# Recognising a helix and strand on a DUF2794 protein

The site on this DUF2794 domain-containing protein from *Inquilinus limosus* posed a problem of mixed chemistry. A helix presented leucines, a phenylalanine and glycines between an arginine and an aspartate, while a neighbouring strand offered a tyrosine and polar backbone. A binder had to cover the hydrophobic middle while accommodating opposite charges at its edges.

Target sequence: MSQVLDLSQIRRGRGRVYFNRGELGQLLGLYFDRVAAGEWRDYAIDHSVGIAVFSVFRHSHDRPLYGIAKTVGAQGTEYSVYEGKHRLSRSRVLAEVLELFERKLTLVRD

Starting nanobody: QVQLQESGGGLVQAGGSLRLSCAASGSSISDYPVGWYRQAPGKQREFVAISFDTLIKYAGSVKGRFTISRDNAKNTVYLQMNSLEPEDTAVYYCNVFKDGKHYWGQGTQVTVSA

Modelled complex:
């Protein structure tokens, strides 16, 4: 993907991908619930050709803890959750991939 | 592209109140996430409050004491801070997230004395 795409090609799924307002609202709602729980401290959003990624960080100096990706291709829109290089979940519906985070976290205490 | 100017900081005694303002220019902020963060000396910047559409969230340490609000006609966001504690002492930053990028103001100092 070293070639610069003409902005006129965005409508054909080859341009930059963005989270829409509804998607961003869902992502931010989840993110800030996790901040309140002390699990996440920062986020970043990257908009690139064919993919947008909402990344969350446990510490501001580290690699992302998770990435929530939106991809737009020939078969339409798909969402995925990554931990490093591993895809933990995917669906055509954002809420379905975010269900991974809705499971109650159980603190392991000694 | 978005320029942010915070104001309203100052010195206040514990239990007091302050209202911070963040005036935006260069772009309307009504369609974007806007929020407040703070940074105490020697610490990392931490989340305080966020507003986006109907979403409003607060850090646990300020919930019930701080209120974020917007005036879209003035392109301005506010943070009403009540029942201030010495632990609230920090530089407070306004943030807007637009087009994949965080925009920050230069910050306004809030100092809460015992």

All structures and effects on binding described here were computed predictions, not measurements. Residues are numbered sequentially, without an antibody scheme.

At the start, binder D31 and D53 formed salt bridges with target R21, and binder K57 formed one with target D33. Binder P33, F47, I50, F52 and L55 covered the helix, while F97 and H102 of CDR3 reached the strand.

## Step 1: I50A

Following I50A, the target was predicted to be bound far better than by the starting nanobody. Both isoleucine and alanine at this CDR2 position lay against target F32, and binder K57 now also reached target G29. The smaller side chain may have relieved crowding and let the loop settle against the helix. The mutation was kept.

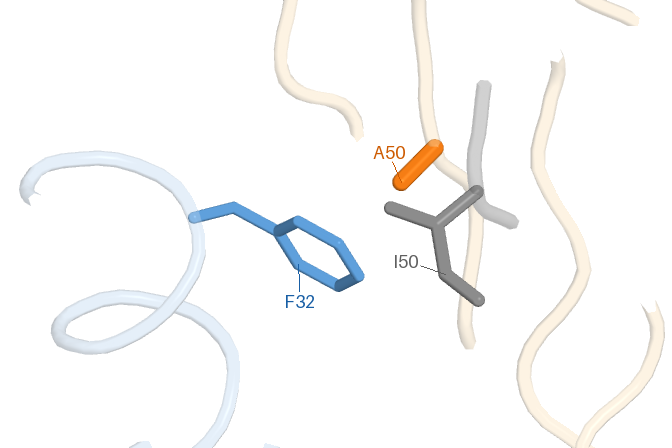
I50A beside target F32, with the old side chain in gray, the new one in orange and the target in blue. Here and below, any dashes link polar atoms that lie close in one sampled model; the text follows the consensus of the predictions, so the two can differ.

## Step 2: H102F

H102F seemed to diminish predicted affinity greatly. The CDR3 histidine had rested on target Y43 and made hydrogen bonds to its backbone and to target D42, whereas the variant could not be placed reliably. Phenylalanine has no polar side-chain atoms, and this version of the binder may have depended on them. Histidine was retained.

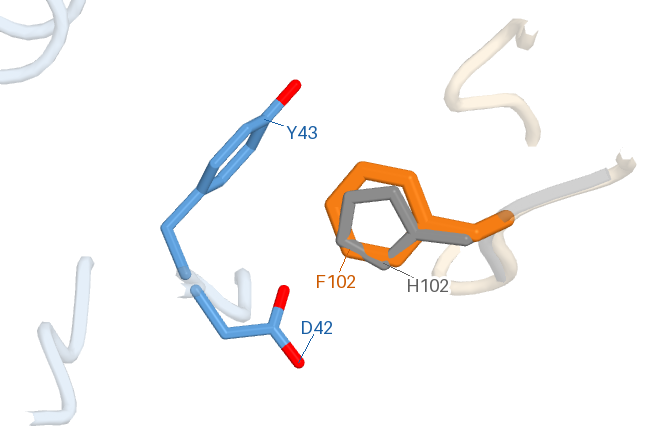
H102F laid onto the earlier design's pose, with target D42 and Y43.

## Step 3: F52Y and F97E

With F52Y and F97E, the modelled interface was likely better than that of the best design so far. In CDR2, Y52 covered target R21, L24, G25 and L28, as phenylalanine had. In CDR3, E97 kept contact with target Y43 but gave up A44 and I45. Binder P33 gained contact with target L24, and binder H102 lost its hydrogen bond to target D42. Neither mutation could be credited alone, and both were carried forward.

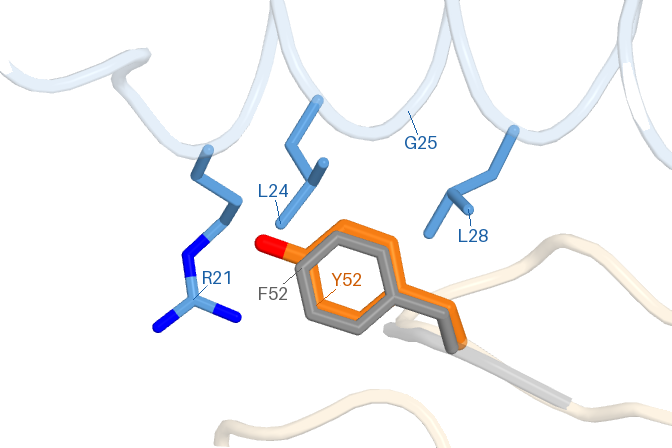
F52Y among target R21, L24, G25 and L28.

## Step 4: A59L and H102Y

Given A59L and H102Y, binding was expected to be much diminished. Position 59 in CDR2 only grazed target A36 before and after. Binder Y102 preserved histidine's contact and backbone hydrogen bond with target Y43, and framework F47 gained contact with target A36. These contacts did not explain the loss, and the pair was dropped.

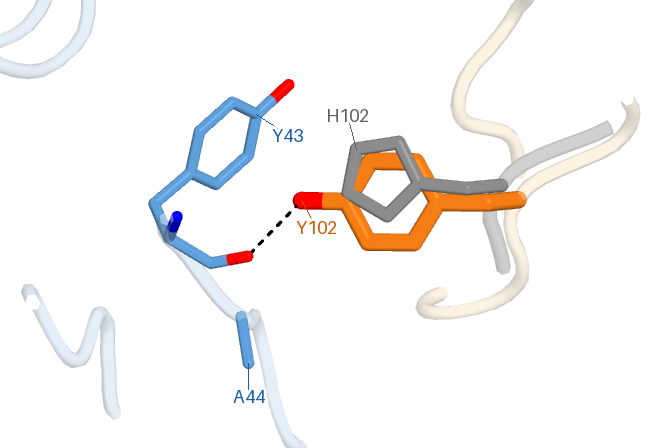
H102Y beside target Y43 and A44.

## Step 5: L55P

After L55P, the target was predicted to be held far more weakly than by the best design so far. The CDR2 leucine had covered target L28 and G29; proline met G25 instead, and binder P33 lost target L24. Proline's short ring probably left part of the hydrophobic surface uncovered and may have constrained the loop. Leucine stayed.

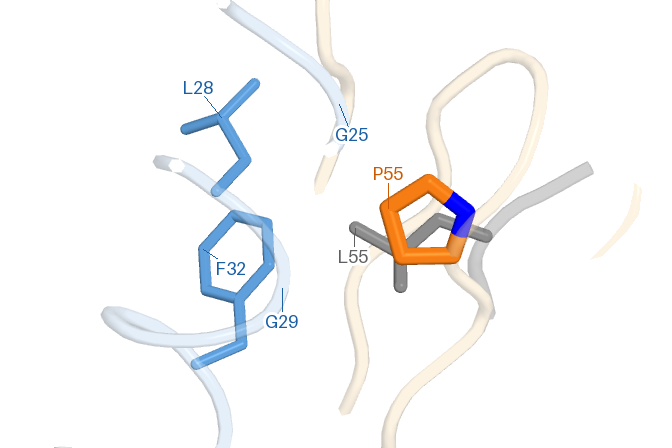
L55P with target G25, L28, G29 and F32.

## Step 6: Y52K

Y52K appeared to lower the computed affinity. Tyrosine had spanned the target helix from R21 to L28, but lysine merely brushed target Y43, with the binder in a different pose. A positive charge was plausibly unwelcome beside the target's arginine and leucines. The mutation was discarded.

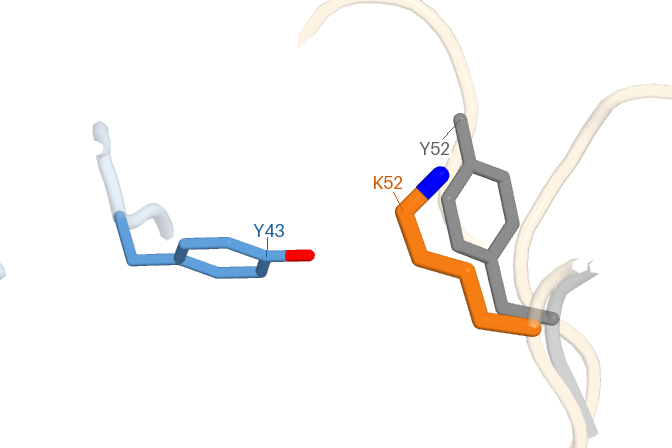
Y52K with target Y43, the old binder laid onto the new pose.

## Step 7: Y52S

The predicted interface for Y52S was likely far worse than that of the best design so far. Tyrosine's broad contact with the helix gave way to a complex with no dependable arrangement. Serine retained a hydroxyl but little nonpolar surface, which suggested that hydrophobic bulk mattered here. Tyrosine remained.

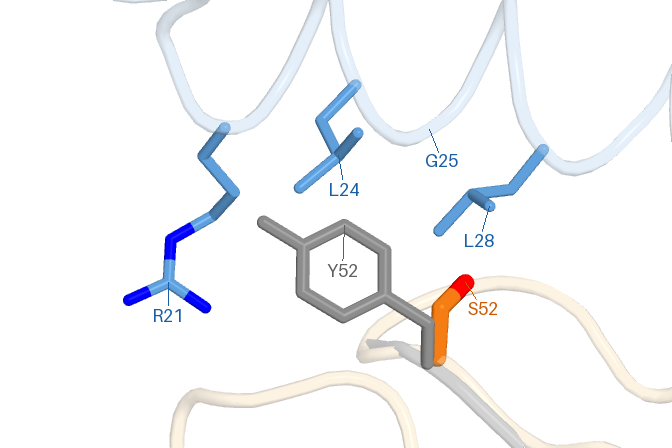
Y52S laid onto the earlier design's pose, with target R21, L24, G25 and L28.

## Step 8: A50V

Given A50V, binding was expected to be essentially unaltered. Valine touched target F32 just as alanine had. The position apparently had room for a small branched side chain, although the larger isoleucine had fared poorly in the starting background. Alanine was retained.

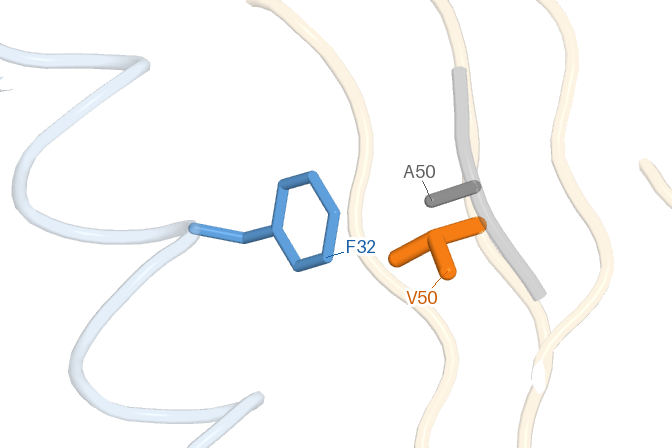
A50V beside target F32.

## Step 9: S30D

Following S30D, the target was predicted to be bound about as well as by the best design so far. Neither residue at this CDR1 position made a lasting contact with the target, so the added charge presumably lay too far away to matter. The mutation was not adopted.

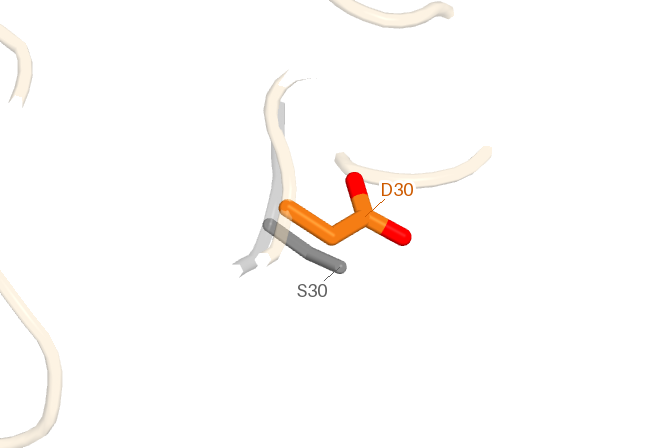
S30D, with no target residue close enough to be drawn.

## Step 10: Y52I

Y52I seemed to leave predicted affinity intact. The binder nevertheless took a different pose, in which isoleucine kept target L28 and gained F32, leaving R21, L24 and G25. A hydrophobic residue thus appeared more acceptable than lysine or serine, although a similar outcome did not imply the same way of binding. Tyrosine was kept.

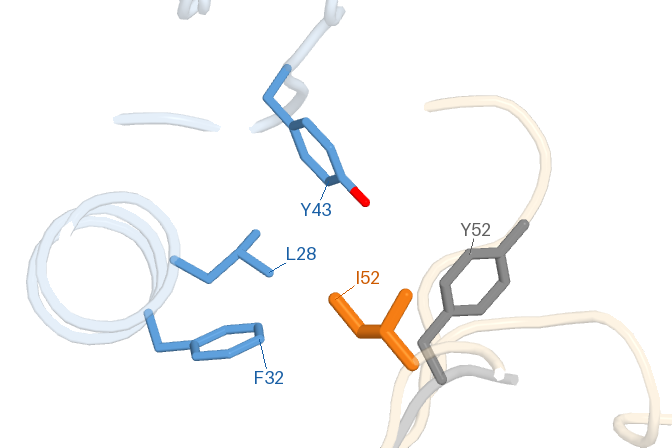
Y52I with target L28, F32 and Y43, the old binder laid onto the new pose.

## Step 11: D31M and L55M

With D31M and L55M, the computed interface was likely worse than that of the best design so far. In CDR1, M31 replaced a salt bridge to target R21 with simple packing. In CDR2, M55 kept target L28 and G29 and added F32. Binder E97 gained a hydrogen bond to target Y43, binder H102 lost its bond to that residue's backbone, and binder P33 lost target L24. The missing charge pair may have contributed, but the mutations were not separated. Both were dropped.

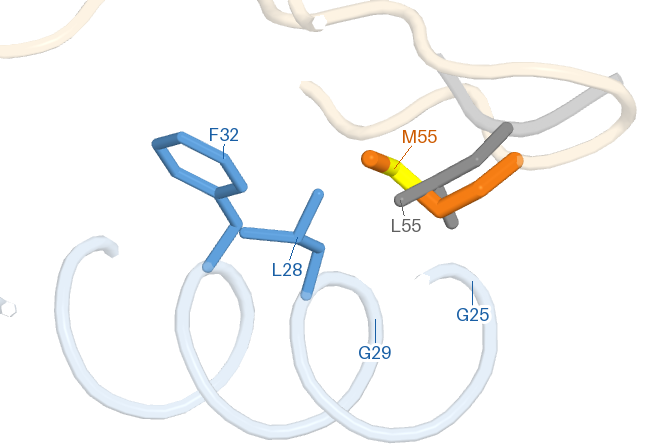
L55M with target G25, L28, G29 and F32.

## Step 12: H102F

Given H102F, now alongside Y52 and E97, binding was expected to improve. Phenylalanine stayed against target Y43 without histidine's backbone hydrogen bond, and binder E97 gained a hydrogen bond to the same tyrosine.

The contrast with step 2 showed how much a mutation could depend on its background. Histidine had already lost its bond to target D42 in step 3, so replacing it with a nonpolar ring may now have cost less. H102F was carried forward.

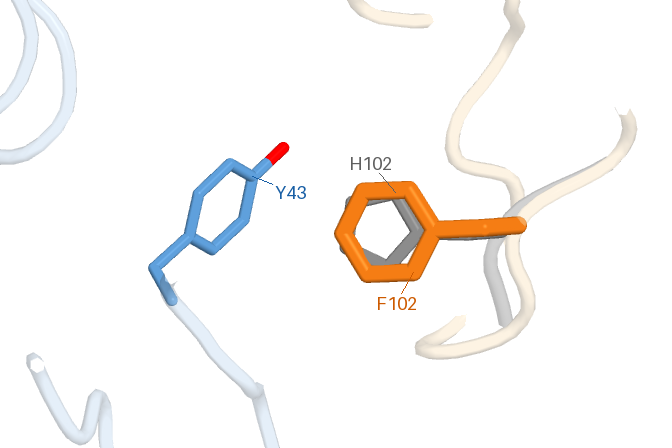
H102F beside target Y43.

## Step 13: F102Y

After F102Y, the target was predicted to be bound far worse than by the best design so far. Tyrosine kept the contact with target Y43 and added a hydrogen bond to its backbone, while binder E97 lost its bond to that residue. The hydroxyl may have imposed a less favourable ring position or been costly to strip of water. This also cast suspicion on Y102 in step 4. Phenylalanine stayed.

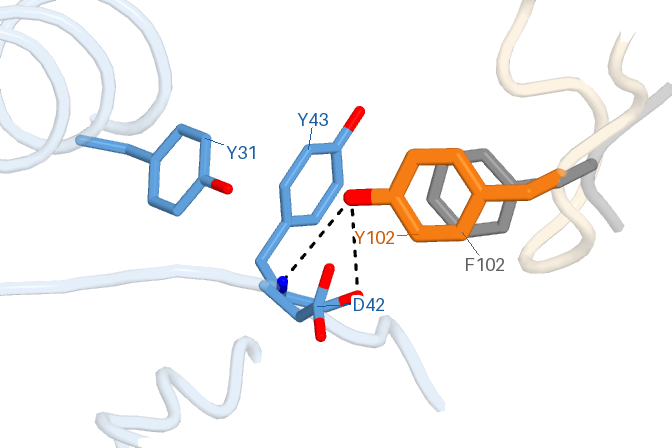
F102Y with target Y31, D42 and Y43.

## Step 14: I56R

I56R appeared to leave the modelled affinity about the same. Neither side chain at this CDR2 position engaged the target consistently. The hydrogen bond from binder E97 to target Y43 disappeared without evident cost, so its loss alone was unlikely to explain step 13. Isoleucine was retained.

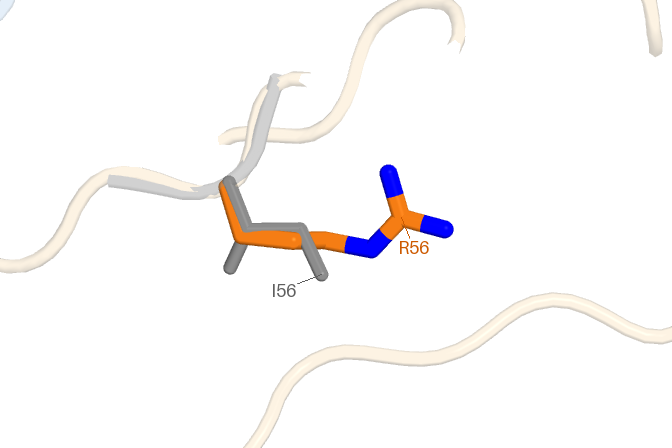
I56R, with no target residue near enough to be shown.

## Step 15: F102L

The predicted interface for F102L was likely much poorer than that of the best design so far. Leucine scarcely reached target Y43, on which phenylalanine had rested, and binder E97 again lost its hydrogen bond. Hydrophobicity alone seemed insufficient: a flat ring probably matched the target tyrosine better than a shorter, branched chain. The mutation was discarded.

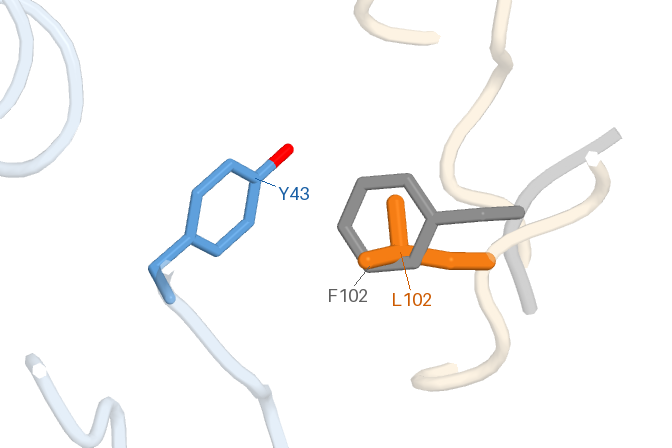
F102L beside target Y43.

## Step 16: K57R

Given K57R, little change in binding was expected. In CDR2, arginine preserved the salt bridge to target D33 and the contact with F32, and leaned on D33 in place of G29. Binder E97 lost its hydrogen bond to target Y43. Either long, positive side chain apparently served, and lysine was kept.

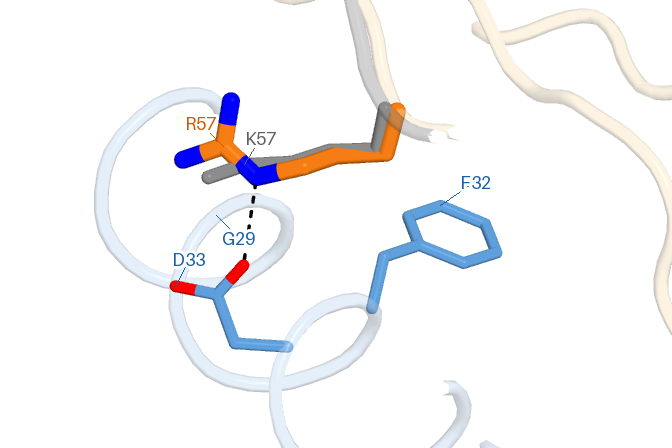
K57R with target G29, F32 and D33.

## Step 17: K57H

Following K57H, the target was predicted to be bound far more weakly than by the best design so far. Histidine touched target F32 and D33 but left G29, the salt bridge became a hydrogen bond, and the pose shifted. Shorter and mostly uncharged, histidine probably lacked the reach and charge that lysine and arginine shared. Lysine remained.

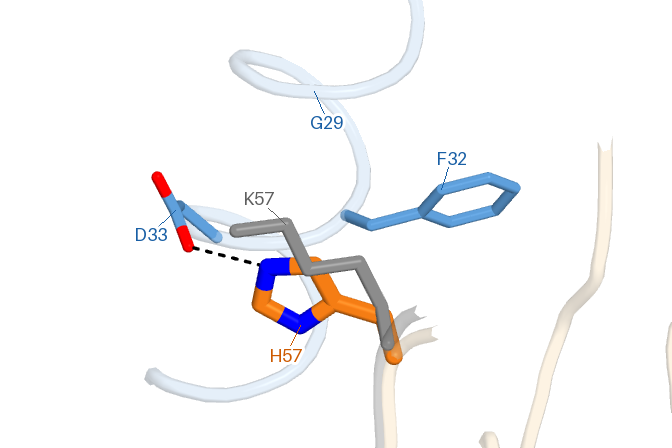
K57H with target G29, F32 and D33.

## Step 18: V34M and I56R

V34M and I56R together seemed to preserve the predicted affinity. Neither position, in CDR1 and CDR2 respectively, had a persistent target contact before or after. The bond between binder E97 and target Y43 was again lost without apparent penalty. Neither mutation was adopted.

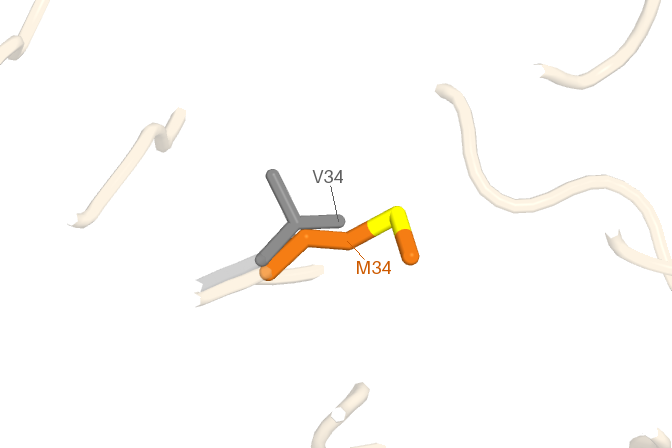
V34M, with no target residue close enough to be drawn.

## The resulting design

The best design overall came from step 12 and carried I50A, F52Y, F97E and H102F. It was predicted to bind far better than the starting nanobody, and its interface was modelled with confidence.

Final sequence: QVQLQESGGGLVQAGGSLRLSCAASGSSISDYPVGWYRQAPGKQREFVAASYDTLIKYAGSVKGRFTISRDNAKNTVYLQMNSLEPEDTAVYYCNVEKDGKFYWGQGTQVTVSA

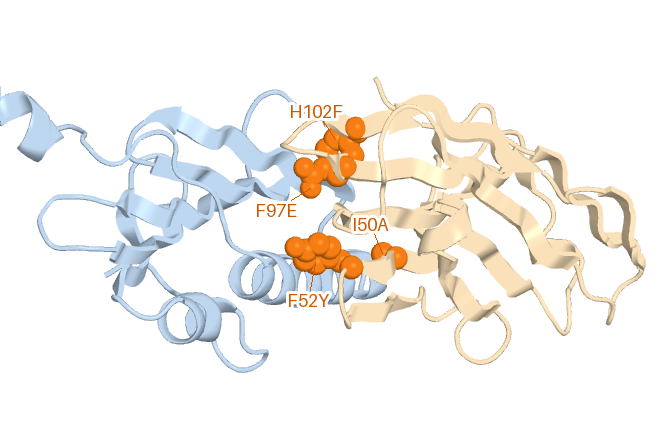
The final complex, with the target in pale blue, the binder in pale orange and side chains that differ from the start as orange spheres.

## What the target asked of a binder

Over the helix, the predictions favoured hydrophobic side chains of fitting size: alanine or valine at binder position 50 against target F32, tyrosine at 52 across target R21 to L28, and leucine at 55 over target L28 and G29. Isoleucine at 52 was tolerated in another pose. Binder P33 and F47 completed this surface but were never varied.

At the edges, they favoured complementary charge, with lysine or arginine at binder position 57 facing target D33. Binder D53, also never varied, paired with target R21. On the strand, they favoured phenylalanine at binder position 102 against target Y43, but only once Y52 and E97 were present.

The choices to avoid in the binder, by these predictions, were isoleucine at 50, lysine or serine at 52, proline at 55, histidine at 57, tyrosine or leucine at 102, and the pairing of D31M with L55M. Mutations at 30, 34 and 56, which lacked stable target contacts, made little difference. Overall, fit and charge were better guides to predicted binding than the gain of an individual hydrogen bond.